Designing a minibinder for a FeoA-like domain

How does a small protein hold a surface that is part oily and part charged? This site mixes leucine, valine, proline and methionine with glutamate, lysine and exposed backbone, so a binder has to cover nonpolar groups without stranding polar ones. The target is a ferrous iron transporter FeoA-like domain-containing protein from the Bacteroidota/Chlorobiota group, and the binder has 63 residues. Nothing here has been assayed: a model predicts every structure and every effect on binding.

Target sequence: MPEKATLALHDAELNTLYMVGRVKDQNPELLRYLEKKGVLPGVELTIVEKAPFNGPVAISLAGQVLSIGFAIAQDIFLIQPNQQ

Starting binder: SPLTEDEKTIQAFMNYYRYLRRQGYPASEIIEYIMEQAKGYGAPPDVRARLRRRLEERAAREQ

Predicted starting complex, target first:
């Protein structure tokens, strides 16, 4: 099943609601890390801050703020639940 | 409570099901896709069984 239009987490806009979609490559270690942090398909999040120079991305998720490194942020794809 | 964390997991995948339904995908295809995703993320077998039941119940109500 192909997922429709998605946006990598590192490209996402501040203060905009997104839903987590797919993760590139389905790497088991990455998926376990994300599961521990509560980053699962269907979870809603917003982008709080993006550090410069390909730095980490701070997200707000389930009332908590998490910092996601640039490399991982390239592999997480987001959906705007009610776009257009 | 452990049920609270498991329920958060189930609700996330239920939210993803609802999104995919709005995109026009058939319920049966979405359910199998979500079950594969839940397994890949390491959801335990009992949580996956509860998730499948919830998805199937939701799909039945849509008909």
């Amino acid at each position: 099943m192909p997922e429709k239009a998605t946006l990598a987490l590192h490209d996402a806009e501040l203060n905009t609601l997104y839903m987590v979609g797919r993760v590139k490559d389905q790497n088991p270690e990455l998926l376990r890390y994300l599961e521990k942090k509560g980053v699962l398909p269907g979870v809603e999040l917003t982008i709080v801050e993006k550090a410069p120079f390909n730095g980490p991305v701070a997200i707000s998720l389930a009332g908590q703020v998490l910092s996601i490194g640039f490399a991982i942020a390239q592999d997480i794809f987001l959906i705007q639940p009610n776009q257009q | 409570s452990p049920l609270t964390e498991d329920e958060k997991t189930i609700q996330a995948f239920m939210n993803y099901y609802r999104y995919l339904r709005r995109q026009g995908y058939p319920a049966s295809e979405i359910i199998e896709y979500i079950m594969e995703q839940a397994k890949g993320y390491g959801a335990p077998p009992d949580v996956r069984a509860r998730l499948r039941r919830r998805l199937e119940e939701r799909a039945a109500r849509e008909q």

The binder meets the target through its first two helices and the loop between them. Each edit is made on the working design, the best one up to that point, and compared with it.

What does Y25->H do in the loop between the helices? Result: predicted affinity increases, and this becomes the working design. Like the tyrosine, the histidine lies against the target's M1 and P2 and hydrogen-bonds to the P2 backbone. The ring is smaller and more polar, but the unchanged contacts do not explain the gain.

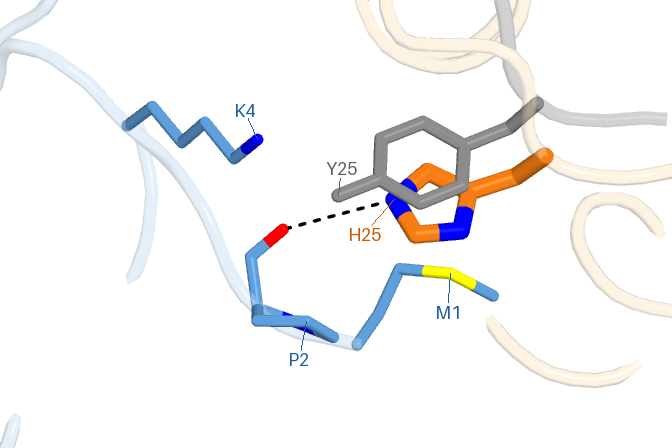
Y25->H near the target's M1, P2 and K4, with the old side chain in gray, the new one in orange and target residues in blue. Throughout, dashed lines are the polar contacts of just the one model drawn; the text goes by what most predictions agree on, which may be fewer bonds.

How does A43->I fare, in the loop after the second helix? Result: the design is expected to be a stronger binder, so the working design now carries H25 and I43. Alanine makes no lasting contact, while isoleucine just grazes the target's E35 and L40. Elsewhere, the binder's Y19 gains contact with target E3. So light a touch suggests the benefit may be indirect, perhaps through the shape of the loop.

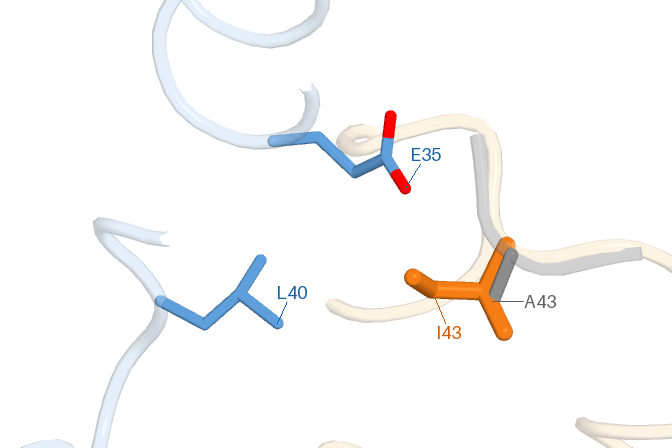
A43->I beside the target's E35 and L40.

What about L20->Y, in the first helix? Result: it scores below the working design. Tyrosine keeps leucine's contact with the target's M1, adds a hydrogen bond to that residue's backbone and reaches I79. However, the binder's Y16 and Y19 both lose target E3, including the hydrogen bond from Y16. The larger ring may displace the target's N-terminal segment, costing more than it adds.

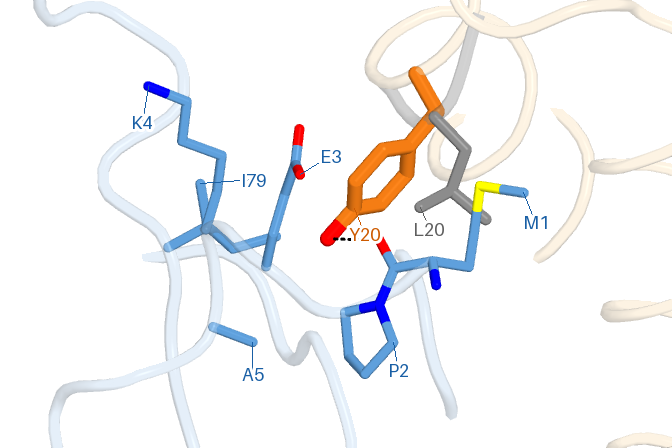
L20->Y with the target's M1 through A5 and I79.

What happens with A12->E, earlier in the same helix? Result: predicted affinity decreases sharply. Alanine nestles against the target's G42 and V43, whereas glutamate keeps only V43. The binder's T9 also loses target L40, and its L20 loses M1. The likely trouble is a longer side chain in a close fit, made worse by a charge with no evident partner.

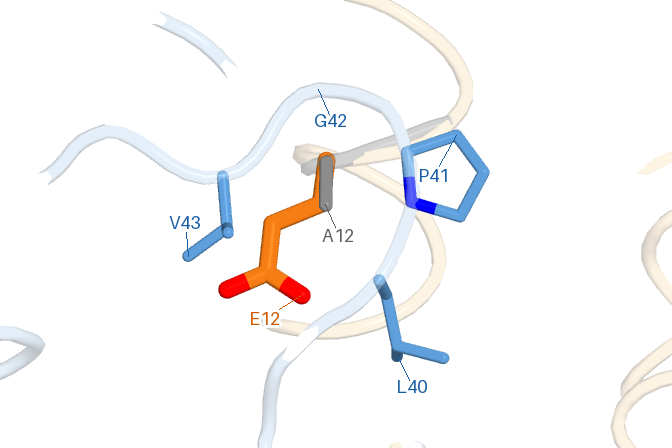
A12->E next to the target's L40, P41, G42 and V43.

How does Q23->E play out at the far end of that helix? Result: the design scores level with the working design, which stays in place. Glutamine rests against the target's K4; glutamate does too, while also reaching E3 and hydrogen-bonding to the K4 backbone. Meanwhile the binder's Y19 gives up its own bond to that backbone, and H25 lets go of target P2. The gains and losses appear to cancel.

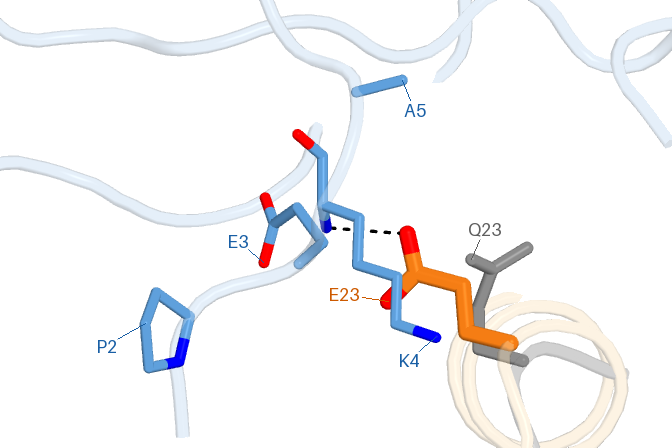
Q23->E alongside the target's P2, E3, K4 and A5.

What is the effect of F13->Y, which adds a hydroxyl in the first helix? Result: this is expected to be a weaker binder. Either ring sits against the target's P41, so the contacts leave the drop unexplained. One possibility is that the hydroxyl sheds water without finding a hydrogen bond in return.

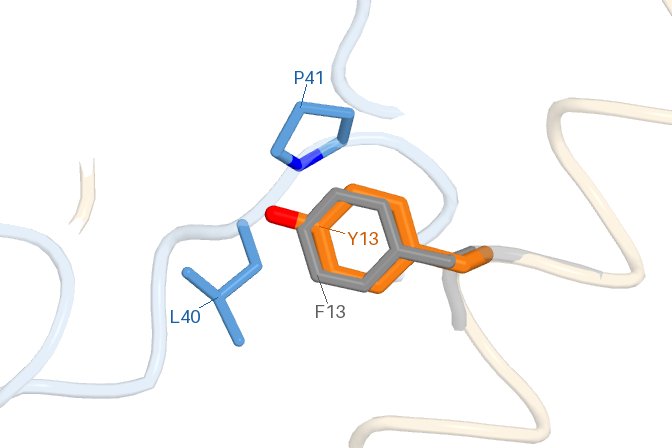
F13->Y by the target's L40 and P41.

What does Y41->V do in the second helix? Result: the design scores far below the working design. The binder's tyrosine spans the target's L31, E35, L40 and P41, but valine reaches only L40. Across the interface, the binder's Y19 and H25 lose their hydrogen bonds to the target backbone. Valine is nonpolar but seems too short to cover this patch, and it is also less suited to a helix.

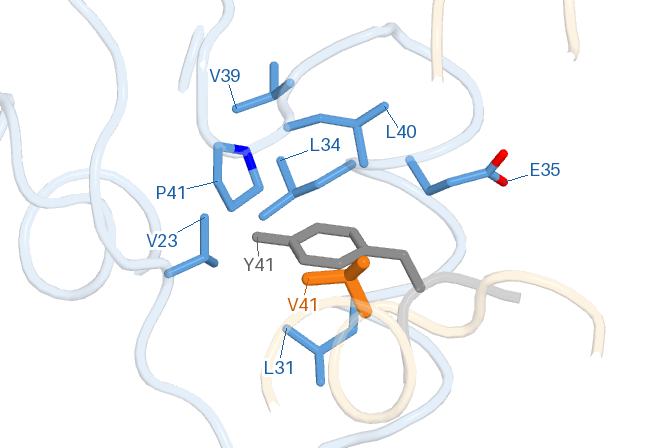
Y41->V facing the target's L31, E35, L40, P41 and their neighbors.

Does R22->Q, late in the first helix, make a difference? Result: predicted affinity is essentially unchanged, and the edit is set aside. Arginine has no persistent partner on the target, and glutamine only brushes N82. This position seems to lie on the rim, where the positive charge contributes little.

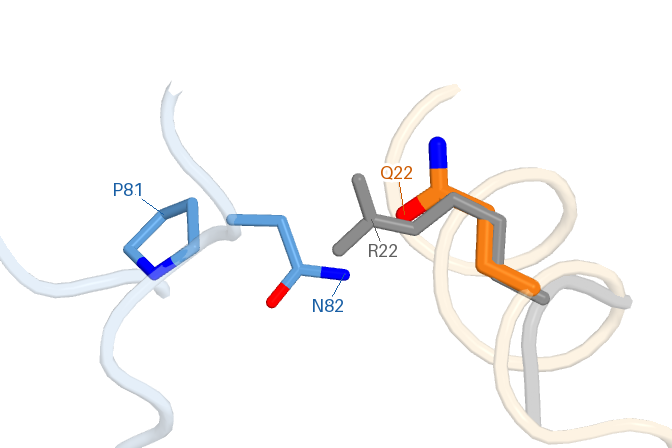
R22->Q near the target's P81 and N82.

What follows from Y19->D, a turn earlier? Result: the design is expected to be a much weaker binder. Tyrosine lies against the target's E3, M19 and I79 and hydrogen-bonds to the K4 backbone. Aspartate keeps only M19. The ring apparently bridges a nonpolar patch and the N-terminal segment, a job that suits a short acid poorly, especially near the negative charge of E3.

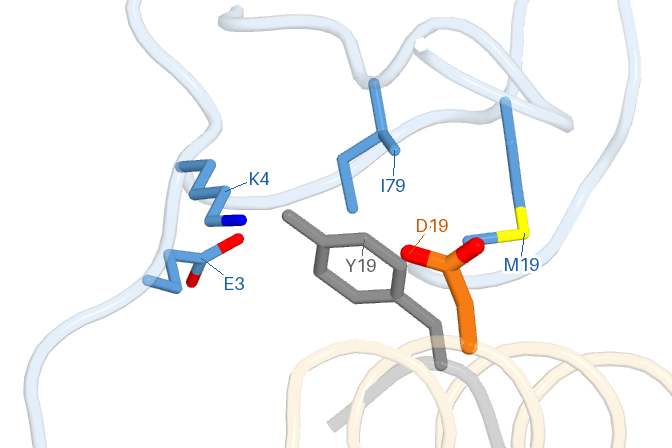
Y19->D among the target's E3, K4, M19 and I79.

How does Y41->F, removing a hydroxyl in the second helix, compare? Result: it scores about the same, so tyrosine stays. Phenylalanine keeps the target's L31, E35, L40 and P41 and adds V23 and L34, with no net gain. Set beside valine, this suggests that the broad ring matters here and the hydroxyl is optional.

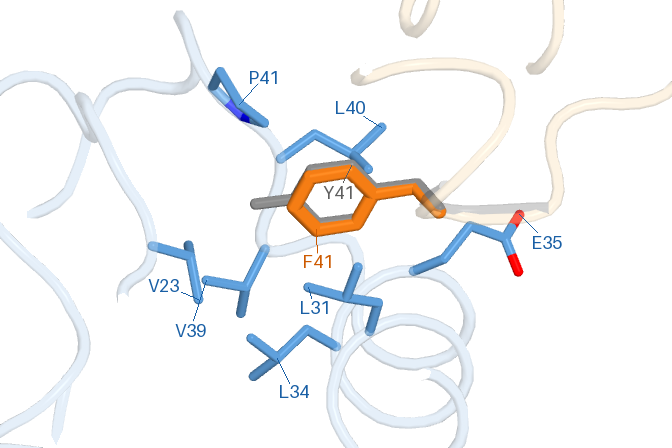
Y41->F with the target's V23, L31, L34, E35, L40 and P41.

What about I43->T, in the loop just beyond? Result: predicted affinity holds steady, and isoleucine is retained. Threonine loses even the faint contacts with the target's E35 and L40, so these probably do not account for isoleucine's advantage over alanine. Both threonine and isoleucine branch right next to the backbone, which may favor a similar loop shape.

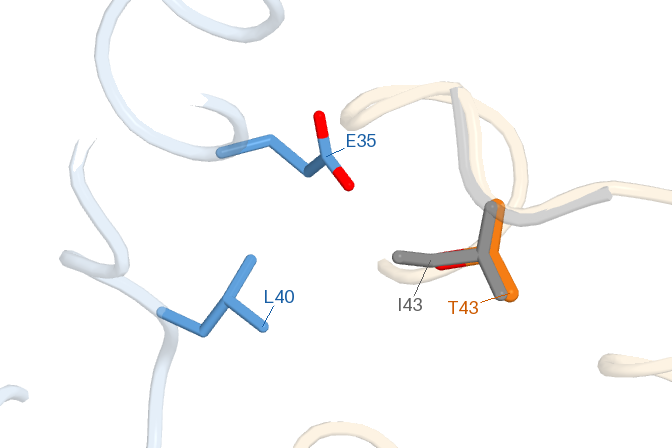
I43->T near the target's E35 and L40.

And what does I43->Y do at the same spot? Result: predicted affinity decreases steeply. Tyrosine presses against the target's E35, where isoleucine only skims E35 and L40. Farther away, the binder's Y19 loses target E3, and both Y19 and H25 lose their backbone hydrogen bonds. A bulky ring without that early branch may distort the loop or shift the binder, though the contacts alone do not settle it.

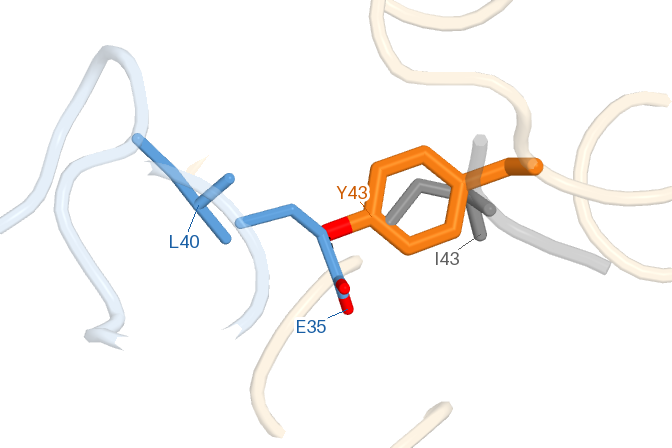
I43->Y against the target's E35 and L40.

How does I30->W fare in the second helix? Result: the design is expected to bind about as well as the working design, and is not carried forward. Tryptophan meets the target's M1, as isoleucine does. The binder's L20 and Y33 pick up target E3, while Y19 loses E3 and its K4 bond and L20 loses M1. The target's N-terminal segment seems able to rearrange around the extra bulk.

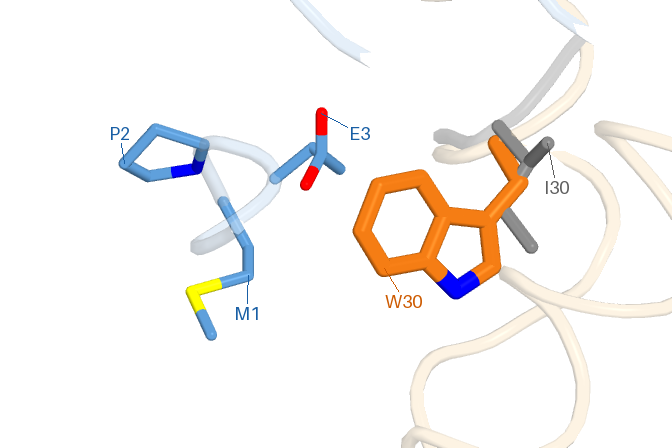
I30->W beside the target's M1, P2 and E3.

What comes of R22->W, back in the first helix? Result: it scores on a par with the working design, so arginine remains. Tryptophan reaches the target's last residue, Q84, which arginine does not. The Y19 and H25 contacts lost with I43->Y disappear here too, while the binder's L20 gains target E3. Those losses alone are therefore a poor guide to the outcome.

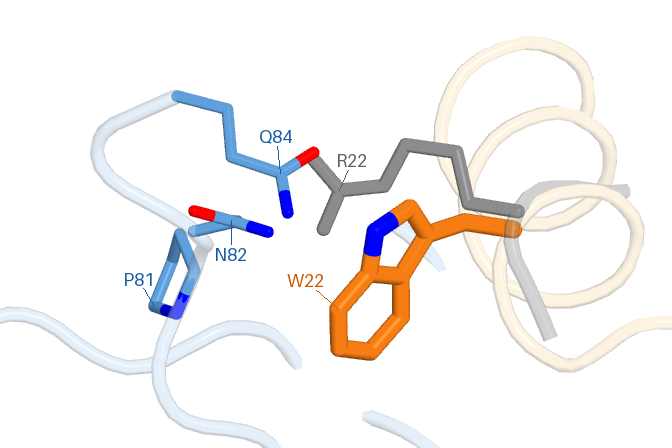
R22->W near the target's P81, N82 and Q84.

What does A12->L do in the first helix? Result: predicted affinity decreases. Leucine keeps alanine's contacts with the target's G42 and V43 and adds L40, while the binder's Y19 loses target E3. Since leucine and glutamate both fall short of alanine, space is probably limited here, and glutamate's larger drop suggests an additional cost for charge.

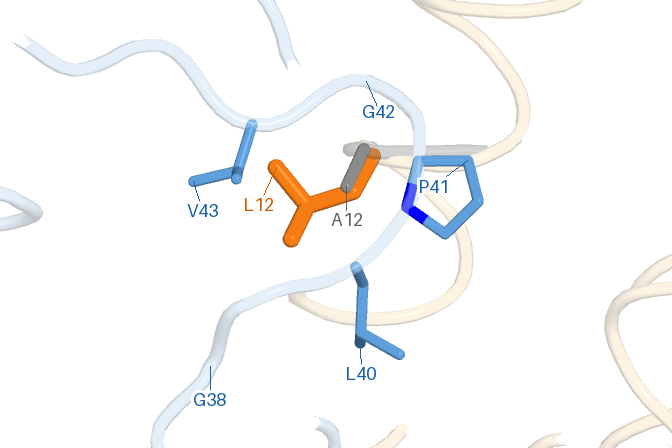
A12->L with the target's G38, L40, P41, G42 and V43.

What happens with H25->I, in the loop between the helices? Result: predicted affinity shows no clear change, and histidine is kept. Isoleucine still touches the target's P2 but gives up M1 and the hydrogen bond to the P2 backbone. The binder's Y33 gains P2, perhaps compensating. Neither that bond nor a ring appears essential at this position.

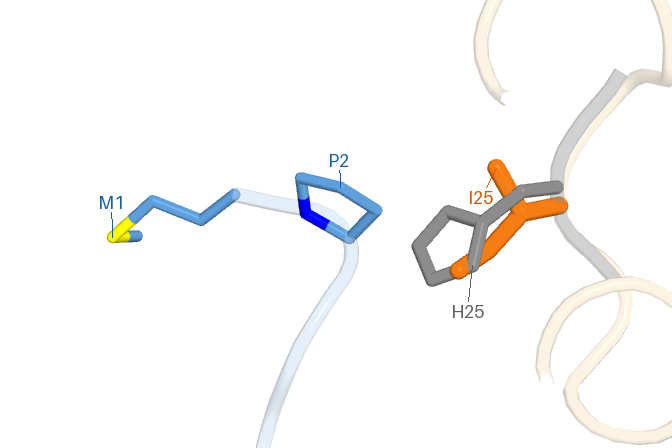
H25->I by the target's M1 and P2.

How does Y33->A, in the second helix, turn out? Result: the design scores below the working design. Alanine still touches the target's M1, and the binder's Y19 loses target E3. These changes say little about the cause, but the ring may cover the methionine more fully or help support the binder's own helices.

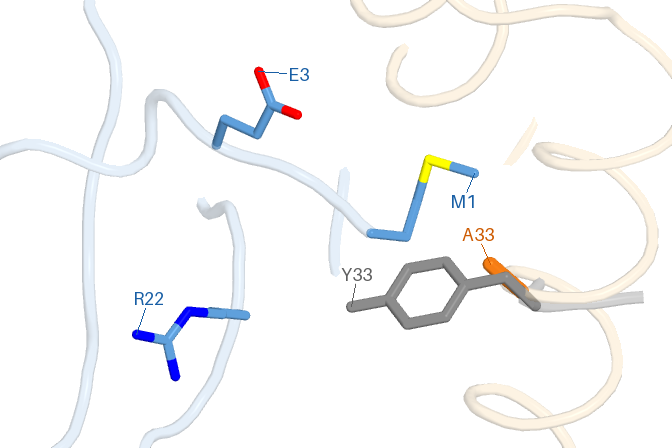
Y33->A near the target's M1, E3 and R22.

The best design overall carries Y25->H and A43->I. It is expected to be a stronger binder than the starting design, and its interface is predicted with confidence.

Final binder: SPLTEDEKTIQAFMNYYRYLRRQGHPASEIIEYIMEQAKGYGIPPDVRARLRRRLEERAAREQ

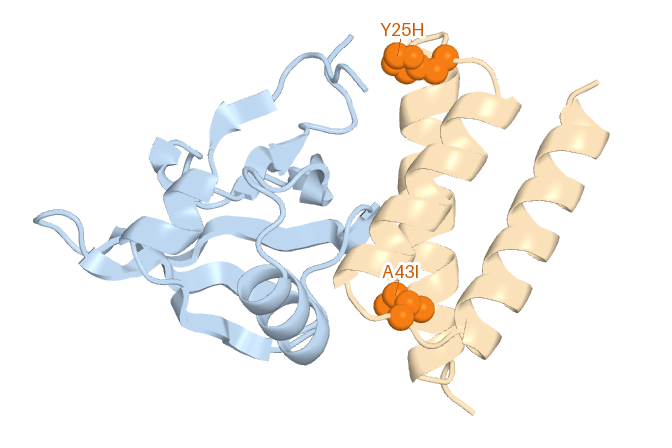
The whole final complex, with the target in pale blue, the binder in pale orange and the side chains changed from the start as orange spheres.

The predictions favor an interface built on aromatic rings. Binder position 41 wants tyrosine or phenylalanine over the target's L31, E35, L40 and P41, and Y19 links target M19 and I79 to E3 and K4. Between them, small A12 fits against target G42 and V43, and F13 meets P41. The binder's N15, Y16 and Q37 hydrogen-bond to the target's G42 backbone, E3 and Q26, respectively, though no edit tests them.

Around the target's M1 and P2, the predictions favor leucine at binder position 20, tyrosine at 33, and histidine or isoleucine at 25. Position 43 does best with a compact, branched side chain, isoleucine or threonine, while 22, 23 and 30 tolerate the replacements tried. They argue against shrinking the rings at 19, 33 or 41, adding bulk or charge at 12, and placing tyrosine at 13, 20 or 43, even where an edit brings new contacts.